# Shaping a nanobody against a Halobacillus glutaredoxin domain

The target is a glutaredoxin domain-containing protein from Halobacillus, and the binder is a 124-residue nanobody.

Target sequence: MNVLYTIDGCHMCAEARKSLLDRHIPFKEVNLFRTPGAQKQLKERFGEVYVPVVLTSAASIKGKEIFTHSFHSITNK

Starting nanobody: QVQLQESGGGLVQAGGSLRLSCATSTHTFSTYNIAWFRQAPGKEREFVAVLGPSGGGTDYANSVKNRFTISRDNAKNTVYLQMNSLKPEDTAVYYCAAFRFRDVSGVGILEMNWGQGTQVTVSS

Co-folded model of the target and the binder:
């Protein structure tokens, strides 16, 4: 499962969401302001709260990499 | 380094109104997004409202929509939270936060600055 982490007021988060939707990549969204404890969890995992980030089962895909990462390419081989 | 000071909290009867203020002397305040959060006893801090630097990008928690209004006066480096039709469940410490994103190697790192909080108590 791909999970997109976002915060209100984050322009790149809105672009990342649109990109995943336009590419028909399935994902769940976690808004760090509206999900109790999510900011703390992200800081504990990465040392910082940064957005946008997509967590996959295997990797973290952050910032501009989200726009070029293929997600699920292995299922289409 | 933004230092924020909330004011305007107090005791109010259900159905009443209160206006909270969040102020700073920092001249770059207009470049920050501003959010209000609240924390009731025994609960986690929850989102209330957010407002962008240009006055756009407003949004609210569902529990306060149509009752609370966030606004800013950049000339005074002040953000307001107008709270109408108050209910006992609005009782909490209200915190204002100024935040923006610092670009580090293509990643936006959240920089968040909190005030000390102001108590709002709504009696029935």
């Amino acid at each position: 499962m791909n999970v997109l982490y976002t915060i209100d007021g984050c322009h790149m988060c809105a672009e990342a969401r649109k990109s995943l939707l336009d590419r028909h990549i399935p994902f769940k969204e976690v808004n760090l302001f509206r999900t109790p404890g999510a900011q703390k969890q992200l800081k504990e995992r990465f040392g910082e709260v940064y957005v946008p980030v997509v967590l996959t089962s295997a990797a973290s895909i952050k910032g501009k990499e989200i726009f070029t990462h293929s997600f699920h390419s292995i299922t289409n081989k | 380094q933004v230092q924020l000071q909330e004011s305007g909290g107090g005791l109010v009867q259900a159905g009443g109104s209160l206006r909270l203020s969040c102020a700073t002397s920092t001249h770059t305040f207009s470049t920050y997004n501003i959010a209000w959060f609240r924390q009731a006893p025994g609960k986690e801090r929850e989102f209330v409202a957010v407002l962008g630097p240009s006055g756009g990008g407003t949004d609210y928690a569902n529990s306060v929509k149509n009752r609370f209004t966030i606004s800013r006066d950049n000339a005074k480096n002040t953000v307001y939270l107008q709270m109408n039709s108050l209910k006992p469940e609005d009782t909490a410490v209200y915190y204002c936060a100024a935040f923006r994103f610092r670009d580090v190697s293509g990643v936006g790192i959240l920089e968040m600055n909190w005030g000390q909080g102001t108590q709002v108590t709504v009696s029935s």

The target's site includes loop residues I7 to C10, F33 and R34, helical M12, the V49 to V51 strand, and K62 to K64. The nanobody meets it mainly through CDR3, helped by CDR2 and the framework. Numbering is sequential along each chain, not an antibody scheme.

Structures and effects on binding are all computed rather than measured, with each verdict reflecting how a model rates the predicted interface. Every design makes replacements in the running best, initially the starting nanobody, and is compared with it.

## CDR3 around target I7 and the strand

Problem: What follows from two CDR3 replacements, G to T at position 106 and L to Y at position 110?

Solution: The design is about level by the score, so neither is kept. Binder L110 rests against target I7 and V49 and shares a backbone hydrogen bond with V49, whereas tyrosine only grazes V49. Position 106 stays peripheral, and the two effects cannot be separated.

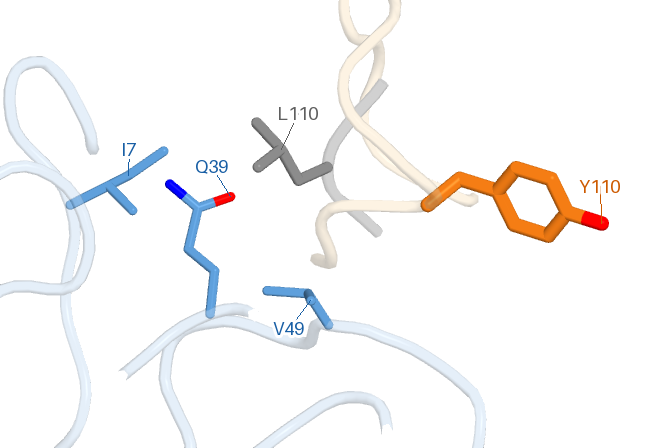
L to Y at position 110, with the old side chain gray, the new one orange, and target I7, Q39 and V49 blue. The close-ups each come from a single predicted structure, whose polar contacts are dashed; the text goes by what most predictions agree on, which may be fewer bonds.

Problem: How does L to V at position 110 fare?

Solution: It is predicted to diminish binding. The shorter valine still reaches target I7 and V49, but the backbone hydrogen bond disappears.

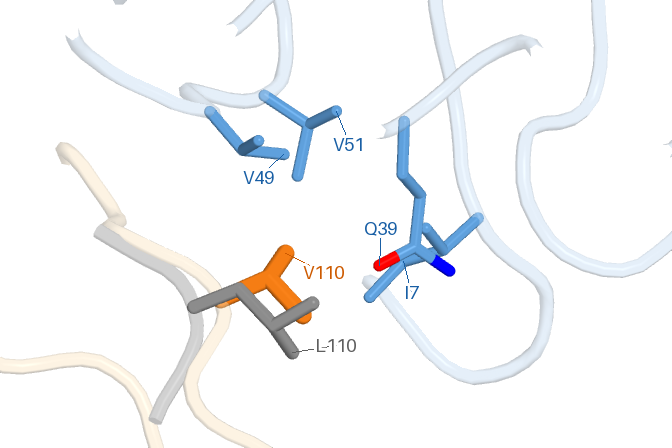
L to V at position 110, beside target I7, V49 and V51.

Problem: What does F to Y at position 101 do?

Solution: The design is inferior by the score. Binder F101 nestles against target I7, C10 and V51. An added hydroxyl may suit this nonpolar patch poorly, but the new pose is too uncertain to tell.

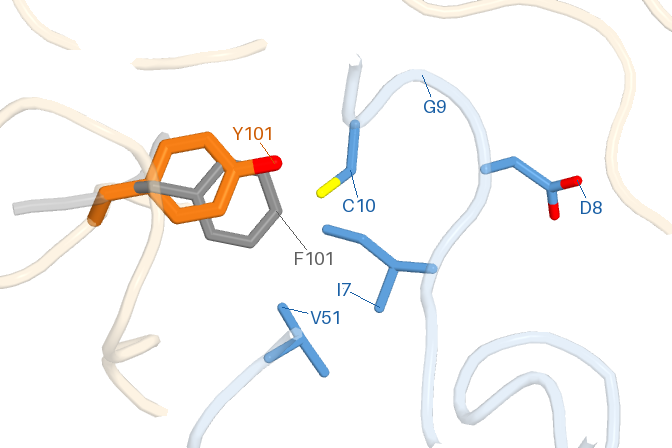
F to Y at position 101, near target I7, C10 and V51.

Problem: What about V to A at position 107?

Solution: This is predicted to boost binding and becomes the running best. Valine touches target Y50 and K62, while alanine here touches only Y50. A smaller side chain may let the loop settle, though the contacts do not explain the gain.

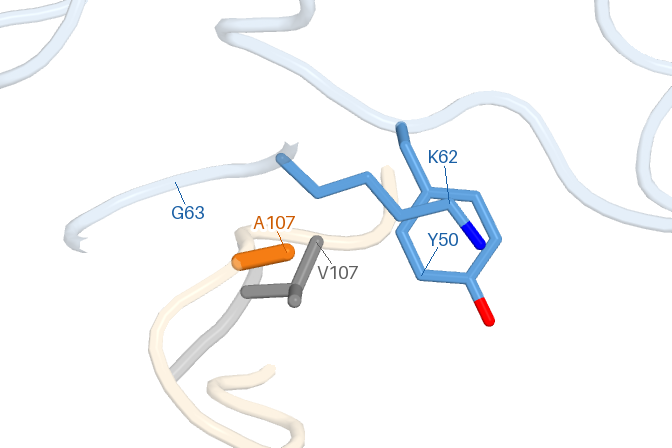
V to A at position 107, with target Y50, K62 and G63.

Problem: How does L to I at position 110 compare?

Solution: By the score, it is inferior. Isoleucine loses target I7 and the backbone hydrogen bond, merely brushing V49, and binder I109 leaves target Y50. Since the two side chains are isomers, shape probably matters.

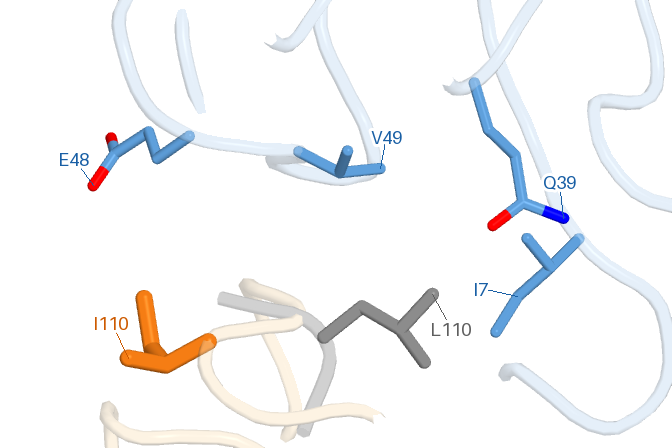
L to I at position 110, near target I7, E48 and V49.

## CDR3 along target E48 to V51

Problem: What happens with G to L at position 108 and I to R at position 109?

Solution: The design is far superior by the score, and both replacements join the running best. Binder L108 keeps glycine's backbone hydrogen bond with target V51 and adds nonpolar packing against M12 and V51. Binder R109 lies against target E48 and Y50, as isoleucine does, and binder V104 gains contact with Y50. Extra buried surface and a positive charge near E48 could both help, but neither is tested alone.

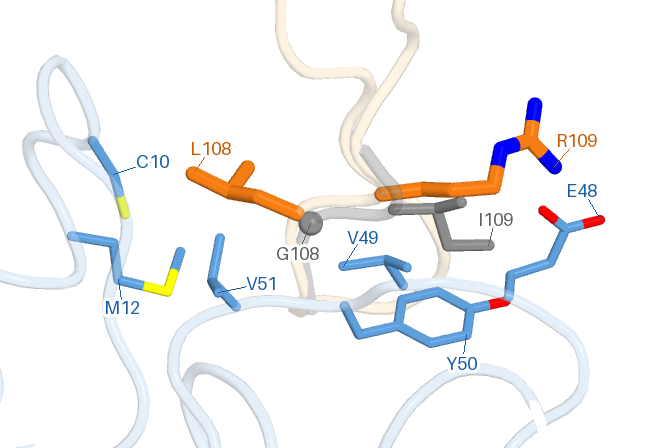
G to L at position 108 and I to R at position 109, with target M12, E48, Y50 and V51.

Problem: With these new neighbours, what does L to I at position 110 do?

Solution: It is again predicted to diminish binding. This time isoleucine keeps target I7, V49 and the backbone hydrogen bond, and even reaches V51, so the contacts leave the decline unexplained.

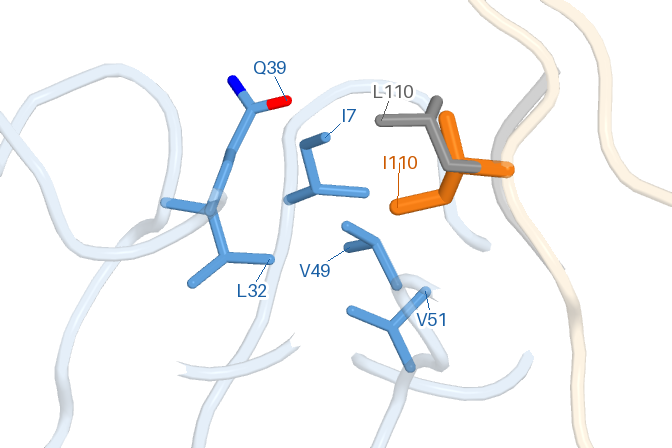
L to I at position 110, among target I7, L32, V49 and V51.

Problem: And L to H at position 110?

Solution: The result is far inferior by the score. Histidine holds none of leucine's contacts, the pose shifts, and binder D59 loses its salt bridge with target R34. A polar ring seems a poor match for target I7 and V49.

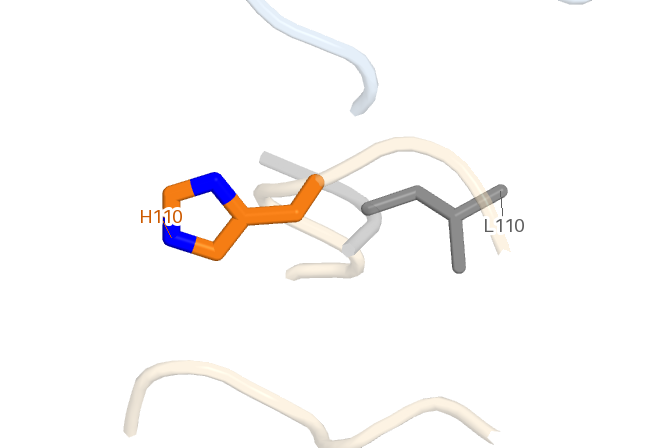
L to H at position 110, with the old binder laid onto the new pose.

## CDR3 from target K64 to the D8 loop

Problem: What comes of F to Y at position 101 with G to R at position 106?

Solution: The pair is predicted to diminish binding greatly. Binder Y101 lacks the contact that F101 now makes with target G9. Binder R106 retains the backbone hydrogen bond that G106 now has with target K64, and also leans on that residue. Binder R109 gains a salt bridge with target E48, but binder V104 and L108 lose packing against target Y50 and V51, respectively. Either replacement could be responsible.

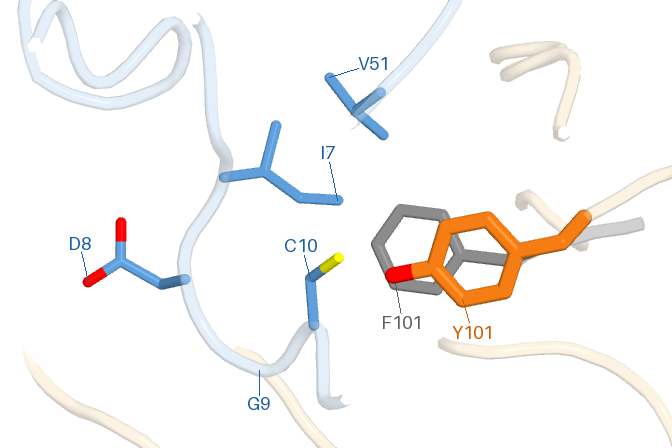
F to Y at position 101, beside target I7, G9, C10 and V51.

Problem: How does G to H at position 106 perform?

Solution: It proves inferior by the score. The backbone hydrogen bond with target K64 persists, so the contacts offer no cause. The loop in its present form may rely on glycine's backbone freedom.

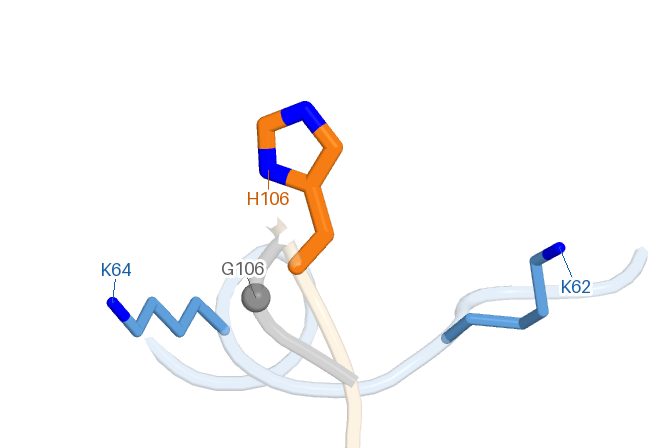
G to H at position 106, with target K62 and K64.

Problem: What follows from V to I at position 104 and L to T at position 110?

Solution: Together they are predicted to diminish binding sharply. The old residues cover target Y50, I7 and V49, but the new design cannot be placed reliably. Small, polar threonine is a plausible cause, although it is not isolated.

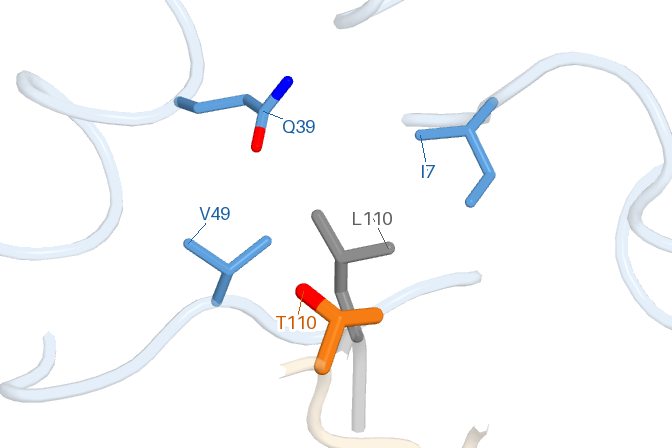
L to T at position 110, near target I7, Q39 and V49.

Problem: What does F to Y at position 99 bring?

Solution: Superior by the score, this design becomes the running best. The ring stays against target F33, adds contact with I7 and forms a hydrogen bond to the D8 backbone, presumably through its hydroxyl. These gains seem to outweigh losing binder E44's contact with target P36 and binder Y60's backbone hydrogen bond to target R34.

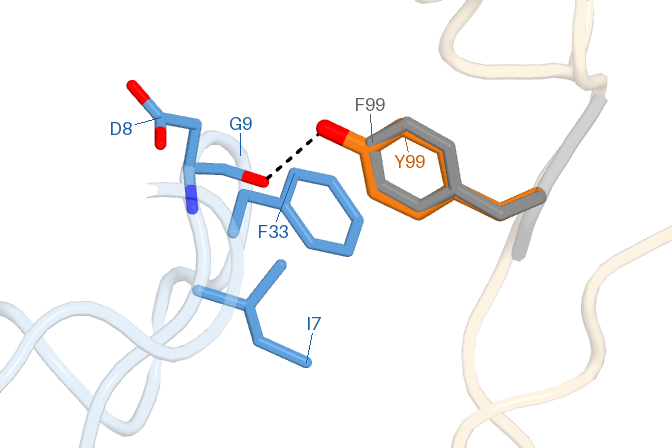
F to Y at position 99, with target I7, D8, G9 and F33.

Problem: How about L in place of F at position 101?

Solution: The replacement is predicted to diminish binding. Leucine keeps target I7, C10 and V51 but misses G9, suggesting that a broad ring covers this patch more fully.

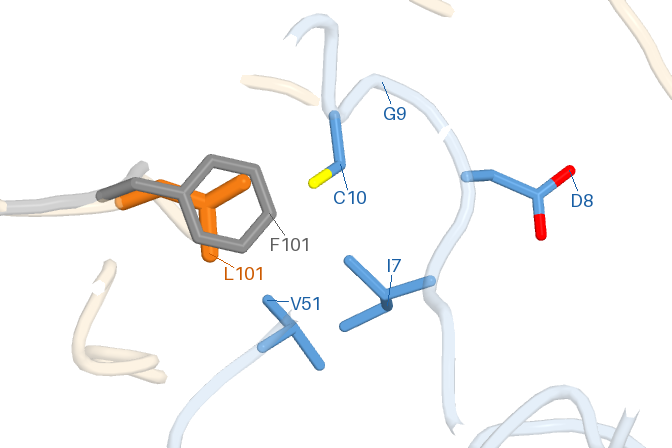
F to L at position 101, beside target I7, G9, C10 and V51.

## CDR2, and CDR3 at target K64 and C10

Problem: What is the effect of S to E at position 54, in CDR2?

Solution: Predicted binding is essentially unchanged, and the running best keeps serine. Neither residue engages the target steadily, so the added charge has no evident partner.

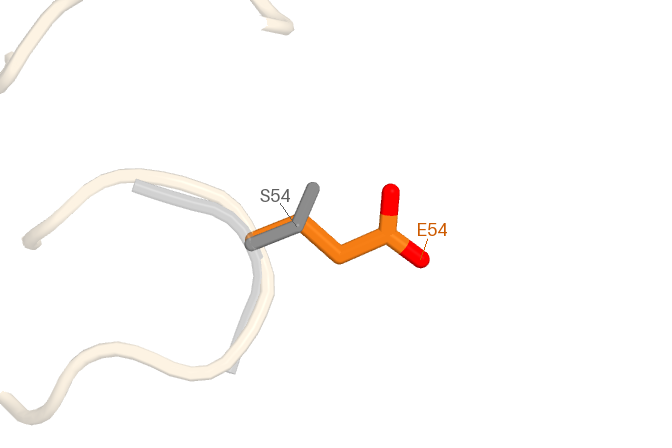
S to E at position 54, with no target residue close enough to draw.

Problem: How does G to S at position 106 fare?

Solution: The design is inferior by the score. Serine preserves the backbone hydrogen bond with target K64, so the cost may again lie in loop geometry.

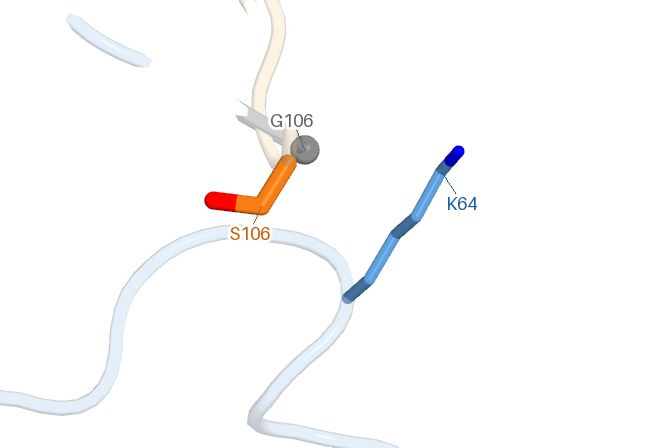
G to S at position 106, next to target K64.

Problem: And G to A at position 106?

Solution: Alanine is also predicted to diminish binding. It keeps the hydrogen bond and adds packing against target K64, but binder A107 loses target Y50. Even a methyl group appears to disturb the loop.

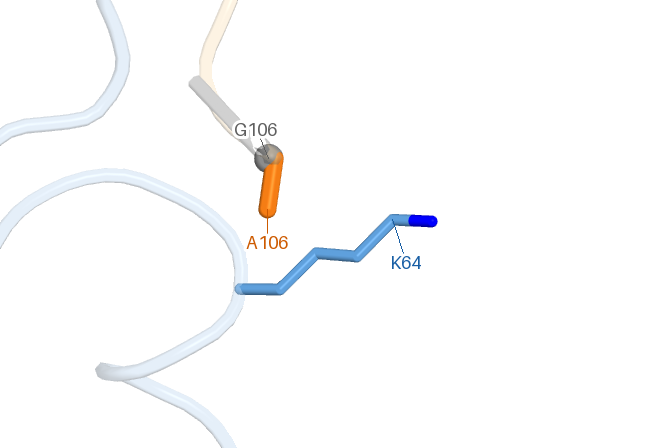
G to A at position 106, beside target K64.

Problem: What happens with F to R at position 101?

Solution: By the score, this design is inferior. Arginine makes no lasting contact where phenylalanine covers target I7, G9, C10 and V51. The hydrogen bonds from binder Y99 to target D8 and from binder G106 to target K64 also vanish. A charged group probably fits this largely nonpolar patch poorly.

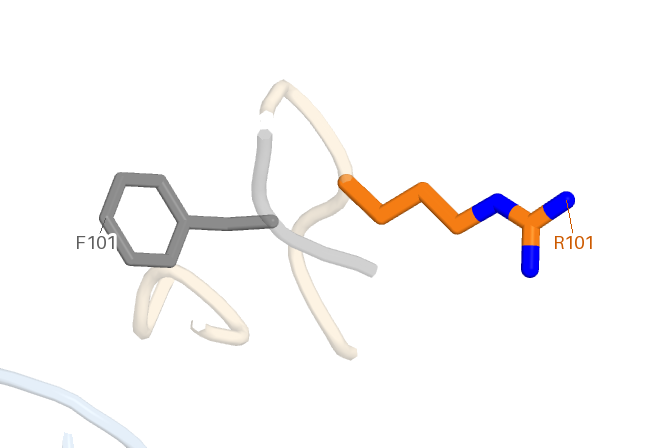
F to R at position 101, with the old binder laid onto the new pose.

## The whole interface

The overall best design carries V to A at position 107, G to L at position 108, I to R at position 109 and F to Y at position 99. It is far superior to the start by the score, and its interface is predicted with confidence.

Final nanobody: QVQLQESGGGLVQAGGSLRLSCATSTHTFSTYNIAWFRQAPGKEREFVAVLGPSGGGTDYANSVKNRFTISRDNAKNTVYLQMNSLKPEDTAVYYCAAYRFRDVSGALRLEMNWGQGTQVTVSS

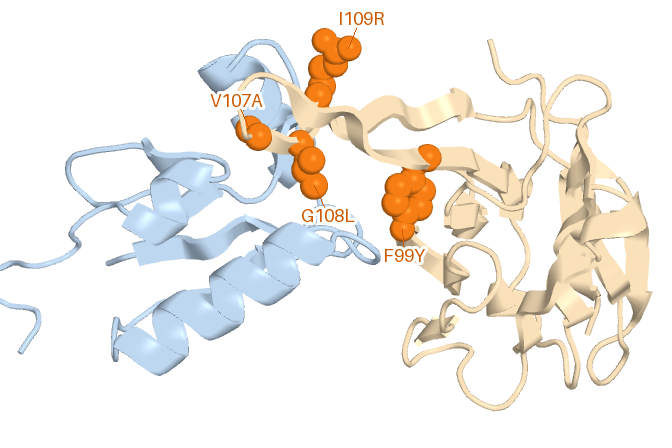
The final complex, with the target pale blue, the binder pale orange, and side chains that differ from the start as orange spheres.

The predictions favor a CDR3 that pairs its backbone with target V49 and V51 through binder positions 110 and 108. Leucine is preferred at 110. Leucine at 108 and arginine at 109 are favored as a pair, the first facing target M12 and V51, the second E48 and Y50. Nearby, small residues do best: alanine at 107, and glycine at 106 where the backbone meets target K64.

Around target I7, the predictions favor phenylalanine at binder position 101 and tyrosine at 99, where a hydroxyl can find a backbone partner. Binder F37, F47 and M112 surround target F33, and binder D59 pairs with target R34, though no replacement tests these positions.

The predictions argue against tyrosine, leucine or arginine at 101, and against β-branched residues or histidine at 110. They also disfavor a side chain at 106 once its backbone bonds to target K64. Threonine at 106 with tyrosine at 110, tried only in the starting loop, offers no predicted gain.